Side-chain replacements in a nanobody against a KTSC domain-containing protein

The starting design was a nanobody (VHH) modelled with its CDR3 running along a strand of the target, a KTSC domain-containing protein from Thermomonosporaceae, and its CDR2 against a neighboring patch. Every structure and binding effect described here was computed, not measured.

Target sequence: MVLTPISSSHLLAAGYDSTTRTLSVQFKGGEIYQYFEVPGSIYEEMVRAQPHPWSAVNRTLRAGYAYRRLS

Starting nanobody: QVQLVESGGGSVQAGGSLRLSCAASGRTSSIKQMAWFRQAPGKERENVAVIRISSGGAYYAESVKGRFTISRDNAKNTVYLQMNSLKPEDTAVYYCAARDLGYGDIDDPRQYSYWGQGTQVTVSS

This is the structural model for those sequences.
């Protein structure tokens, strides 16, 4: 899992693994979440939406994708 | 509306293998995900593995990755848990669970609508 710093009021970092189609986000509180079977276009949307990447995708992720908290 | 029946539990020595089965019946067309949870005495029920019925995509607890495999046979409405390299800490009652949702927290037992009765797995050292 590779996380890259991202400009955001909510997130410290995010990353996307195209092999597993897994989107990972790290919140400023330190929590890391993984979202499963996510199209890469959602990660591209996050990057394009800086400095507001989480606002751009959070409803879509929470309503459409299975996830797990790692920490 | 949906009934889940586990089978295949038992006792084995550490290093051994077991295969659990979970047969689903009733209104199974609404099921989006099936999972195995386990509960050891004095501990909370925890997710072991989840499979998405439509794609076969599978997710595992860290403690079982590389040792356990969840799989499905959609023609029989059955999922399996192949458990290899078993350890004493795998001792628990294993529950099959199913949910109608394809999204949300896969580790939260409250998000699973259907549960089996459980099957005991005991691993002796």
């Amino acid at each position: 899992m590779v996380l890259t710093p991202i400009s955001s009021s909510h997130l410290l970092a995010a990353g996307y693994d195209s092999t597993t189609r897994t989107l990972s986000v790290q919140f400023k509180g330190g929590e890391i979440y993984q979202y499963f079977e996510v199209p890469g276009s959602i990660y591209e949307e996050m990057v394009r939406a800086q400095p507001h990447p989480w606002s751009a995708v959070n409803r879509t992720l929470r309503a459409g994708y299975a996830y797990r908290r790692l920490s | 509306q949906v009934q889940l029946v586990e089978s295949g539990g038992g006792s084995v020595q550490a290093g051994g293998s077991l295969r659990l089965s979970c047969a689903a019946s009733g209104r199974t067309s609404s099921i989006k995900q099936m999972a195995w949870f386990r509960q050891a005495p004095g501990k909370e029920r925890e997710n072991v593995a989840v499979i998405r019925i439509s794609s076969g995509g599978a997710y595992y607890a860290e403690s079982v990755k590389g040792r356990f495999t969840i799989s499905r046979d959609n023609a029989k409405n059955t999922v399996y848990l192949q458990m290899n390299s078993l350890k004493p800490e795998d001792t628990a009652v294993y529950y099959c669970a199913a949910r109608d949702l394809g999204y949300g927290d896969i580790d939260d037992p409250r998000q699973y609508s259907y549960w089996g009765q459980g099957t005991q797995v005991t691993v002796s050292s």

Numbering is sequential along each chain and follows no antibody scheme. In CDR3, G104 and I106 paired with the target's backbone, Y103 and D105 lay against the same stretch, and D107 formed a salt bridge with target R68. Framework N47 and the backbone of Y60 hydrogen-bonded to that arginine too. From CDR2, R52, S55 and Y59 gathered around target E37. Each mutant was built from and compared with the best design so far, called the reference.

The first replacement was Q33L in CDR1, where the glutamine only grazed target A66. It appeared beneficial to predicted binding, and the mutant became the reference. The leucine had no lasting contact with the target, so the contacts do not explain the gain.

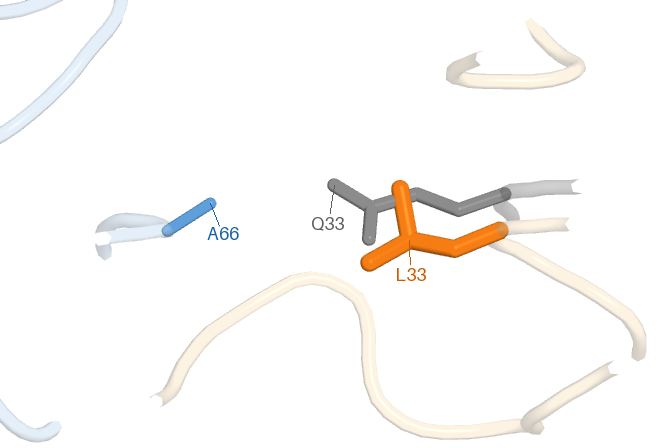
Q33L beside target A66, with the old side chain in gray, the new one in orange and the target in blue. These views use one predicted model apiece and draw its polar contacts as dashes; the text goes by what most predictions agree on, which may be fewer bonds.

Y103H changed the CDR3 tyrosine that rested on target A63, G64 and Y65, at the end of a helix. Binding was expected to be on par with that of the reference, which was kept. Histidine covered the same residues and hydrogen-bonded to the backbone of target A63, apparently without net benefit.

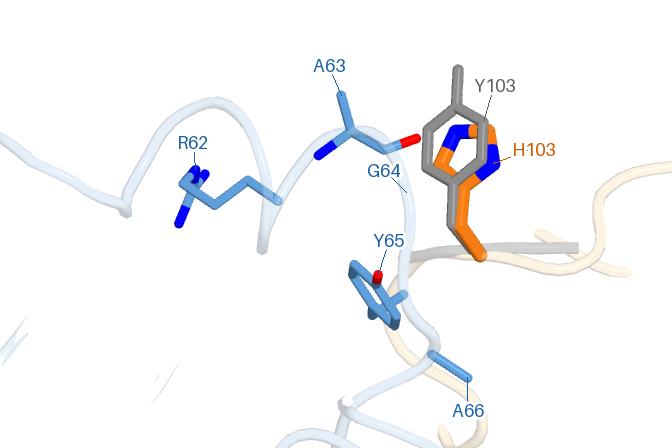
Y103H with target residues R62 through A66.

G104V put a branched side chain on the CDR3 glycine whose backbone hydrogen-bonded to those of target Y65 and Y67. The modelled association seemed to deteriorate sharply, and the mutant was dropped. The nanobody could not be placed reliably, perhaps because backbones this close leave little room for valine.

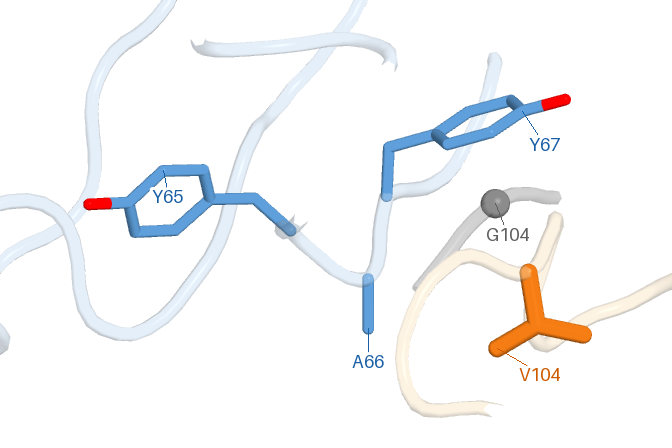
G104V with target Y65, A66 and Y67.

G104T and D107F together altered that backbone-pairing glycine and the aspartate bridging to target R68. Predicted binding deteriorated greatly, and neither was kept. No dependable binding geometry emerged. Crowding at the glycine and removal of the charge pair are both plausible causes, and this mutant cannot separate them.

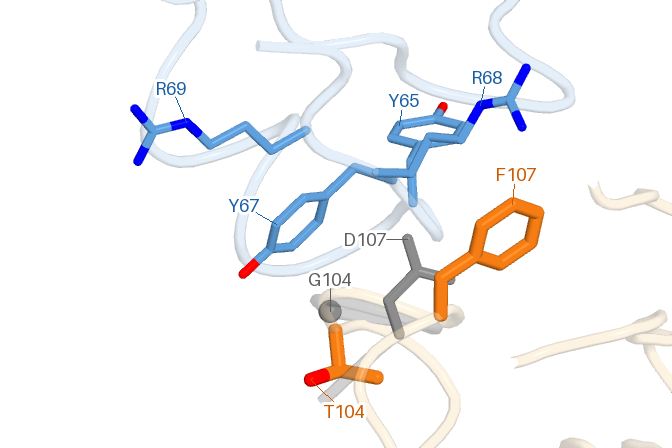
G104T and D107F with target Y65, Y67, R68 and R69.

Y59L replaced the CDR2 tyrosine that leaned on target F36 and hydrogen-bonded to target E37. It appeared inconsequential for predicted binding, so tyrosine stayed. Leucine still met F36, although the hydrogen bond went, as did a contact between binder I106 and F36. Hydrophobic contact may therefore matter more here than the hydroxyl.

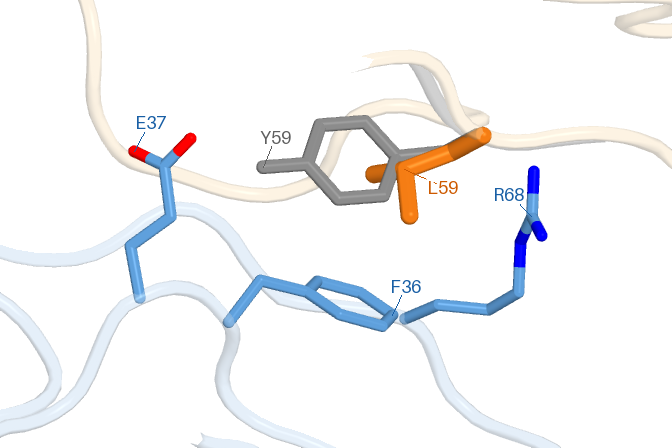
Y59L with target F36, E37 and R68.

R52L removed the CDR2 arginine that lay against target E37 and formed a salt bridge with it. This mutant was expected to bind far more strongly than the reference, and took its place. Leucine remained against E37 with no charge pairing. An exposed salt bridge often barely repays the cost of shedding water and ordering a long side chain, so a compact nonpolar residue may have filled the space more cheaply.

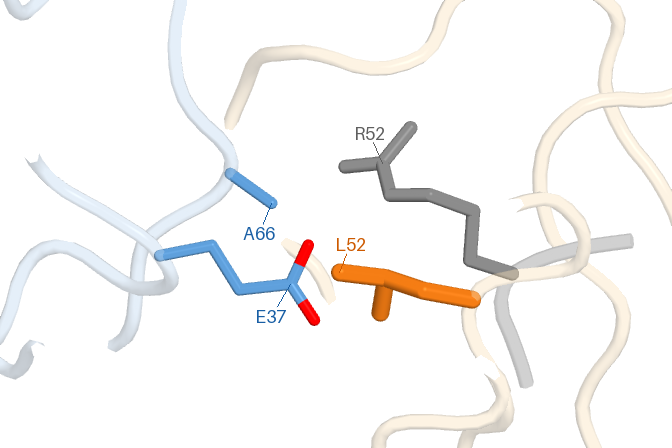
R52L with target E37 and A66.

G57N and L101K came as a pair. In CDR2, G57 only brushed target E37, while L101 in CDR3 had no persistent target contact. The modelled association seemed to improve, and both were carried forward. N57 hydrogen-bonded to E37, whereas K101 stayed out of the interface. The new bond is a reasonable explanation, but neither replacement was tested alone.

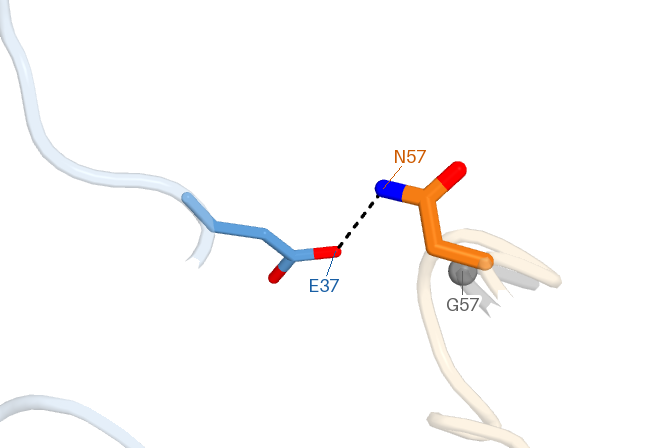
G57N with target E37.

Y103M exchanged the ring lying over target A63, G64 and Y65 for a flexible thioether chain. Computed binding remained comparable, and the reference stood. Methionine covered the same patch, as histidine had, suggesting that this surface accepts various sizeable side chains, aromatic or not.

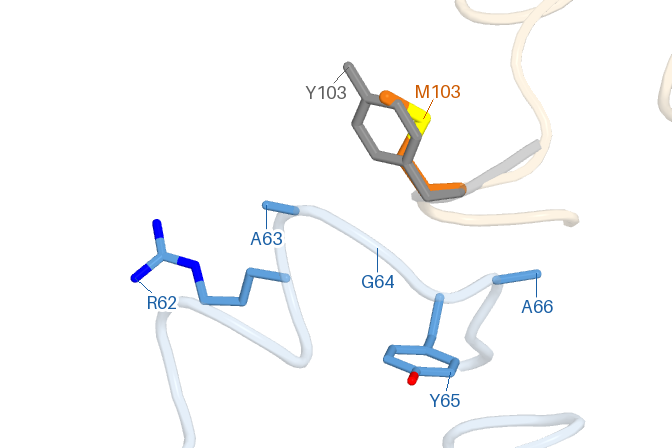
Y103M with target residues R62 through A66.

S55N lengthened the CDR2 serine that hydrogen-bonded to target E37. The replacement appeared detrimental to predicted binding and was discarded. Asparagine also bonded to E37, so the contacts leave the loss unexplained, though the larger amide may have fitted the turn less comfortably.

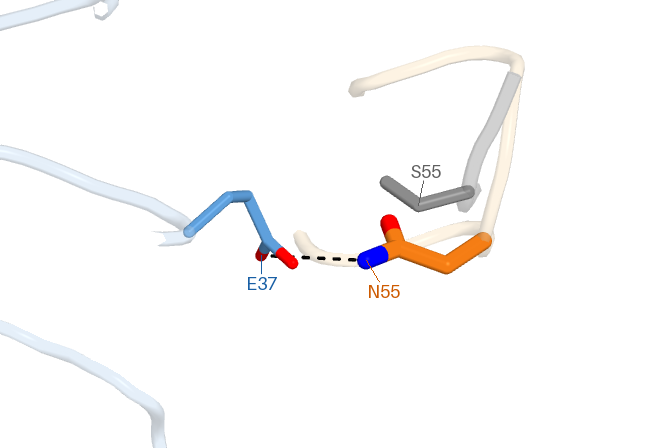
S55N with target E37.

Y59G and Y103W changed two binder tyrosines, the first resting on target F36 and the second on target A63, G64 and Y65. Binding was expected to be much weaker than that of the reference, which was retained. G59 lost F36 and only skimmed target R68, while W103 kept the tyrosine's partners. Binder N57 lost its bond to target E37, although binder S55 and I106 gained packing against target E37 and Y67, respectively. Uncovering F36 is a likely cost, but tryptophan may have contributed.

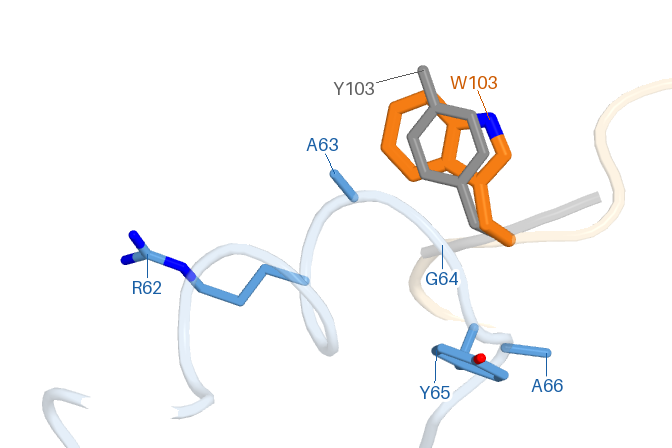
Y103W with target residues R62 through A66.

G104V was then combined with D105F, changing the glycine paired with target Y65 and Y67 and the aspartate lying against Y67. The modelled association seemed to deteriorate severely, and both were dropped. There was no trustworthy placement of the nanobody. Since G104V had done the same alone, little can be concluded about D105F.

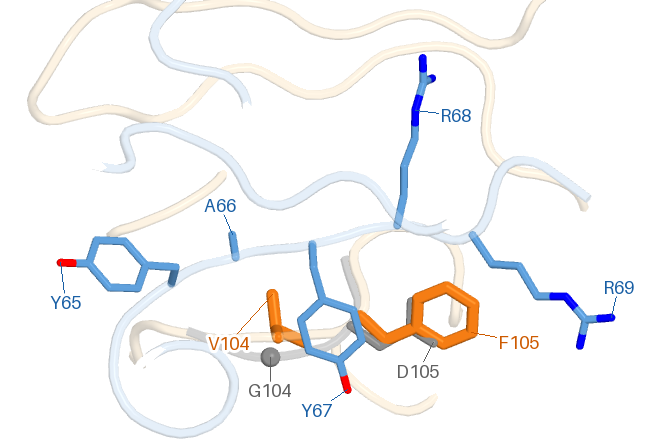
G104V and D105F with target residues Y65 through R69.

G104I placed isoleucine at the same glycine, with its backbone bonds to target Y65 and Y67. Predicted binding deteriorated greatly, so glycine stayed. I104 touched target A66 and kept the bond to Y67, but lost the one to Y65. Binder G102 now paired with the backbone of A66, binder I106 lost contact with A66, and binder Y103 moved from target A63 and Y65 to L61 and R62. The loop apparently had to shift to accommodate the side chain.

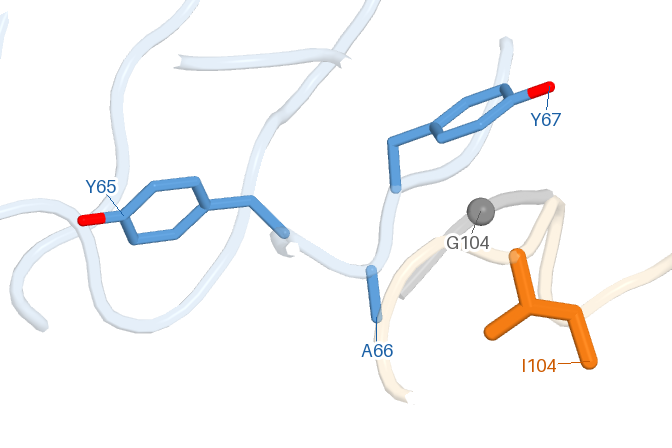
G104I with target Y65, A66 and Y67.

A58T changed a CDR2 alanine that had no consistent contact with the target. It appeared inconsequential for computed binding and was not adopted. Threonine found no partner either, as would fit a position outside the interface.

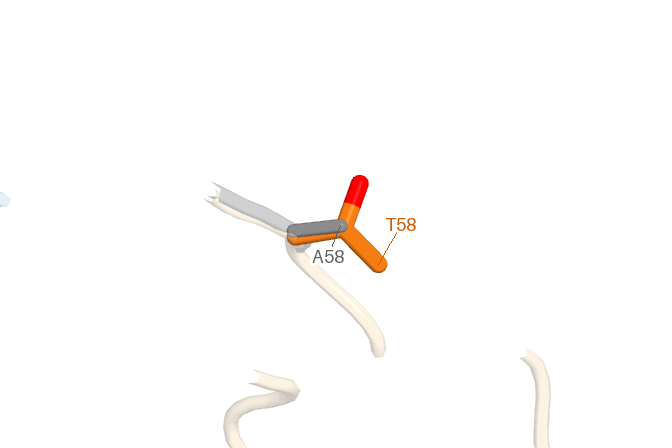
A58T, with no target residue near enough to be drawn.

Y59W and G104I enlarged both the tyrosine on target F36 and the glycine bonded to target Y65 and Y67. Expected binding was far weaker than the reference's, and the pair was set aside. W59 reached target F36 and E37. I104 again met target A66 and lost the Y65 bond, and its neighbors shifted much as before. G104I alone could account for the loss, leaving the effect of tryptophan unknown.

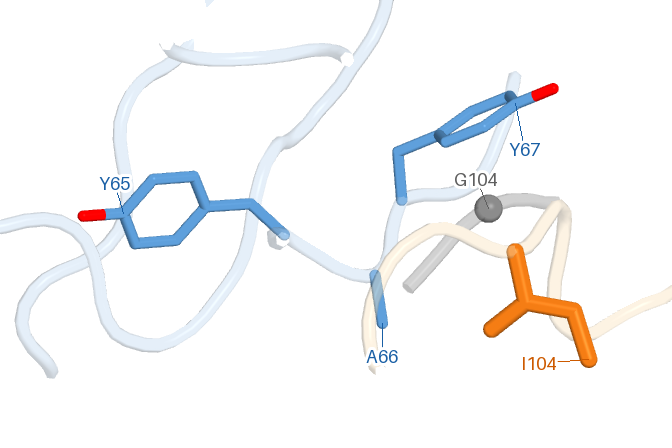
G104I, from the mutant also carrying Y59W, with target Y65, A66 and Y67.

I106L and D107W altered adjacent CDR3 residues. The isoleucine nestled against target F36, A66 and R68 and paired with the Y67 backbone, while the aspartate held the salt bridge to R68. The modelled association seemed to deteriorate steeply, and neither was kept. L106 retained all but the R68 contact. W107 lay against target R68 and R69 and bonded to the R69 backbone, but the salt bridge was gone, along with the bond from binder N47 to R68. A looser hold on that arginine probably mattered, though the blame cannot be divided.

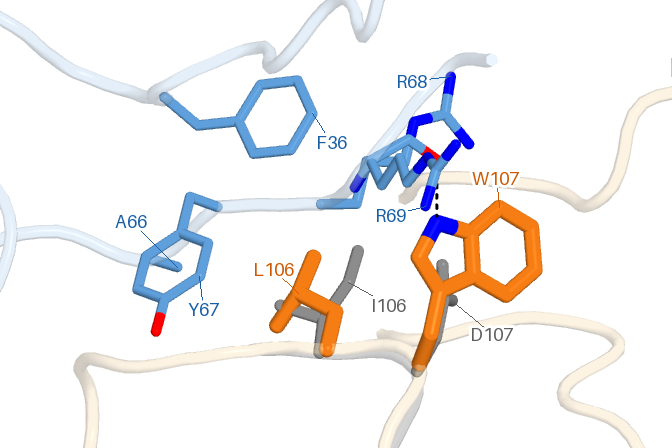
I106L and D107W with target F36 and A66 through R69.

G102L added a side chain to a CDR3 glycine in glancing contact with target Y65 and A66. Predicted binding remained comparable, leaving the reference unchanged. Leucine only brushed those residues and target G64, while binder I106 lost contact with A66. This position seems to have room for bulk but little to gain from it.

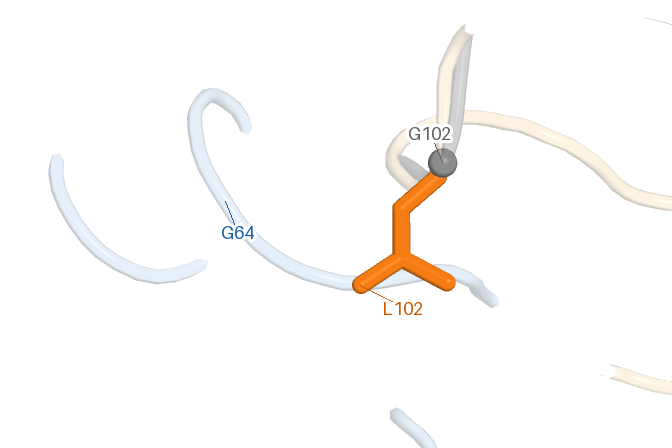
G102L with target G64.

D107K reversed the charge of the aspartate that sat against target R68 and formed the salt bridge. It appeared detrimental to predicted binding, so aspartate stayed. Lysine still touched R68 and bonded to the backbone of target R69, but the salt bridge and the bond from binder N47 to R68 were lost. A negative charge here probably helps hold the arginine among its other partners.

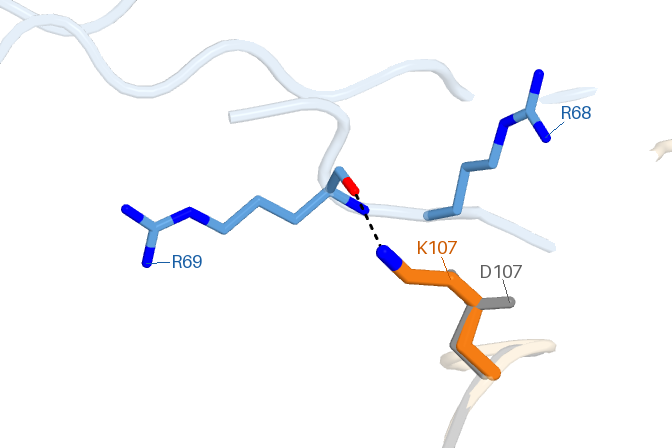
D107K with target R68 and R69.

Y59E put a carboxylate in place of the ring resting on target F36. Binding was expected to be weaker than the reference's, and the mutant was dropped. Glutamate still touched F36, while binder I106 gained contact with target Y67 and lost A66. A negative charge probably suits a phenyl ring and the adjacent target E37 less well than tyrosine or leucine does.

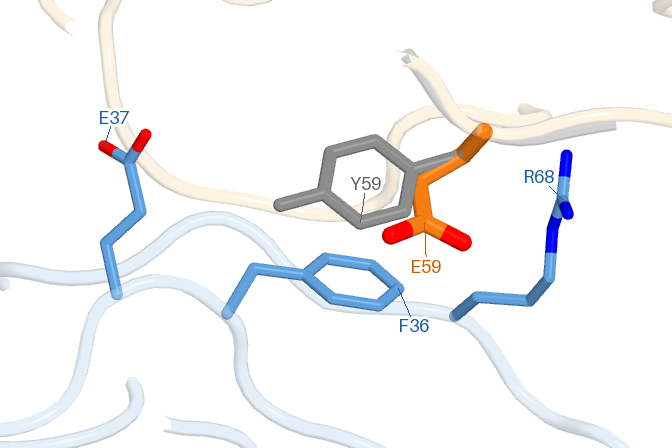
Y59E with target F36, E37 and R68.

The best design overall carried Q33L, R52L, G57N and L101K. It was predicted to bind far better than the starting nanobody, with a confidently modelled interface.

Final nanobody: QVQLVESGGGSVQAGGSLRLSCAASGRTSSIKLMAWFRQAPGKERENVAVILISSGNAYYAESVKGRFTISRDNAKNTVYLQMNSLKPEDTAVYYCAARDKGYGDIDDPRQYSYWGQGTQVTVSS

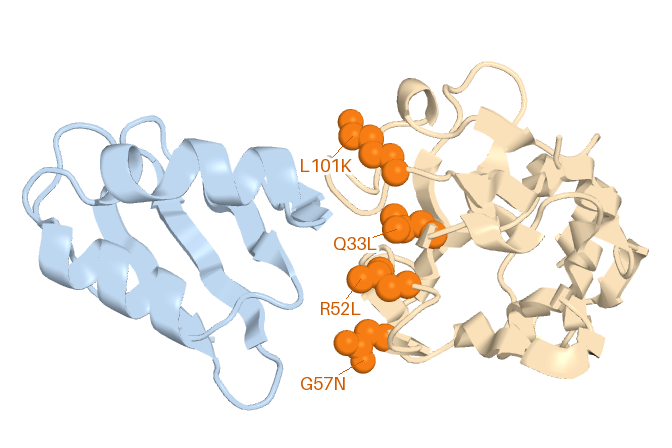
The final complex, with the target in pale blue, the binder in pale orange and the side chains that differ from the start as orange spheres.

For this target, the predictions favor a CDR3 that pairs closely with the backbone of target Y65 and Y67 through binder G104 and I106. Glycine looks important at 104, since every mutant with valine, threonine or isoleucine there fared far worse, although only these beta-branched residues were tried. Target R68 was best served by an acidic residue at binder 107, supported by binder N47, Y60 and I106. Binder 103 accepted tyrosine, histidine or methionine over the helix end.

In CDR2, the predictions favor a substantial hydrophobic side chain at 59 to cover target F36, and neutral partners around target E37: leucine over arginine at 52, serine over asparagine at 55, and possibly asparagine at 57. They argue against branched side chains at binder 104, positive charge at 107, and negative charge or, less certainly, glycine at 59.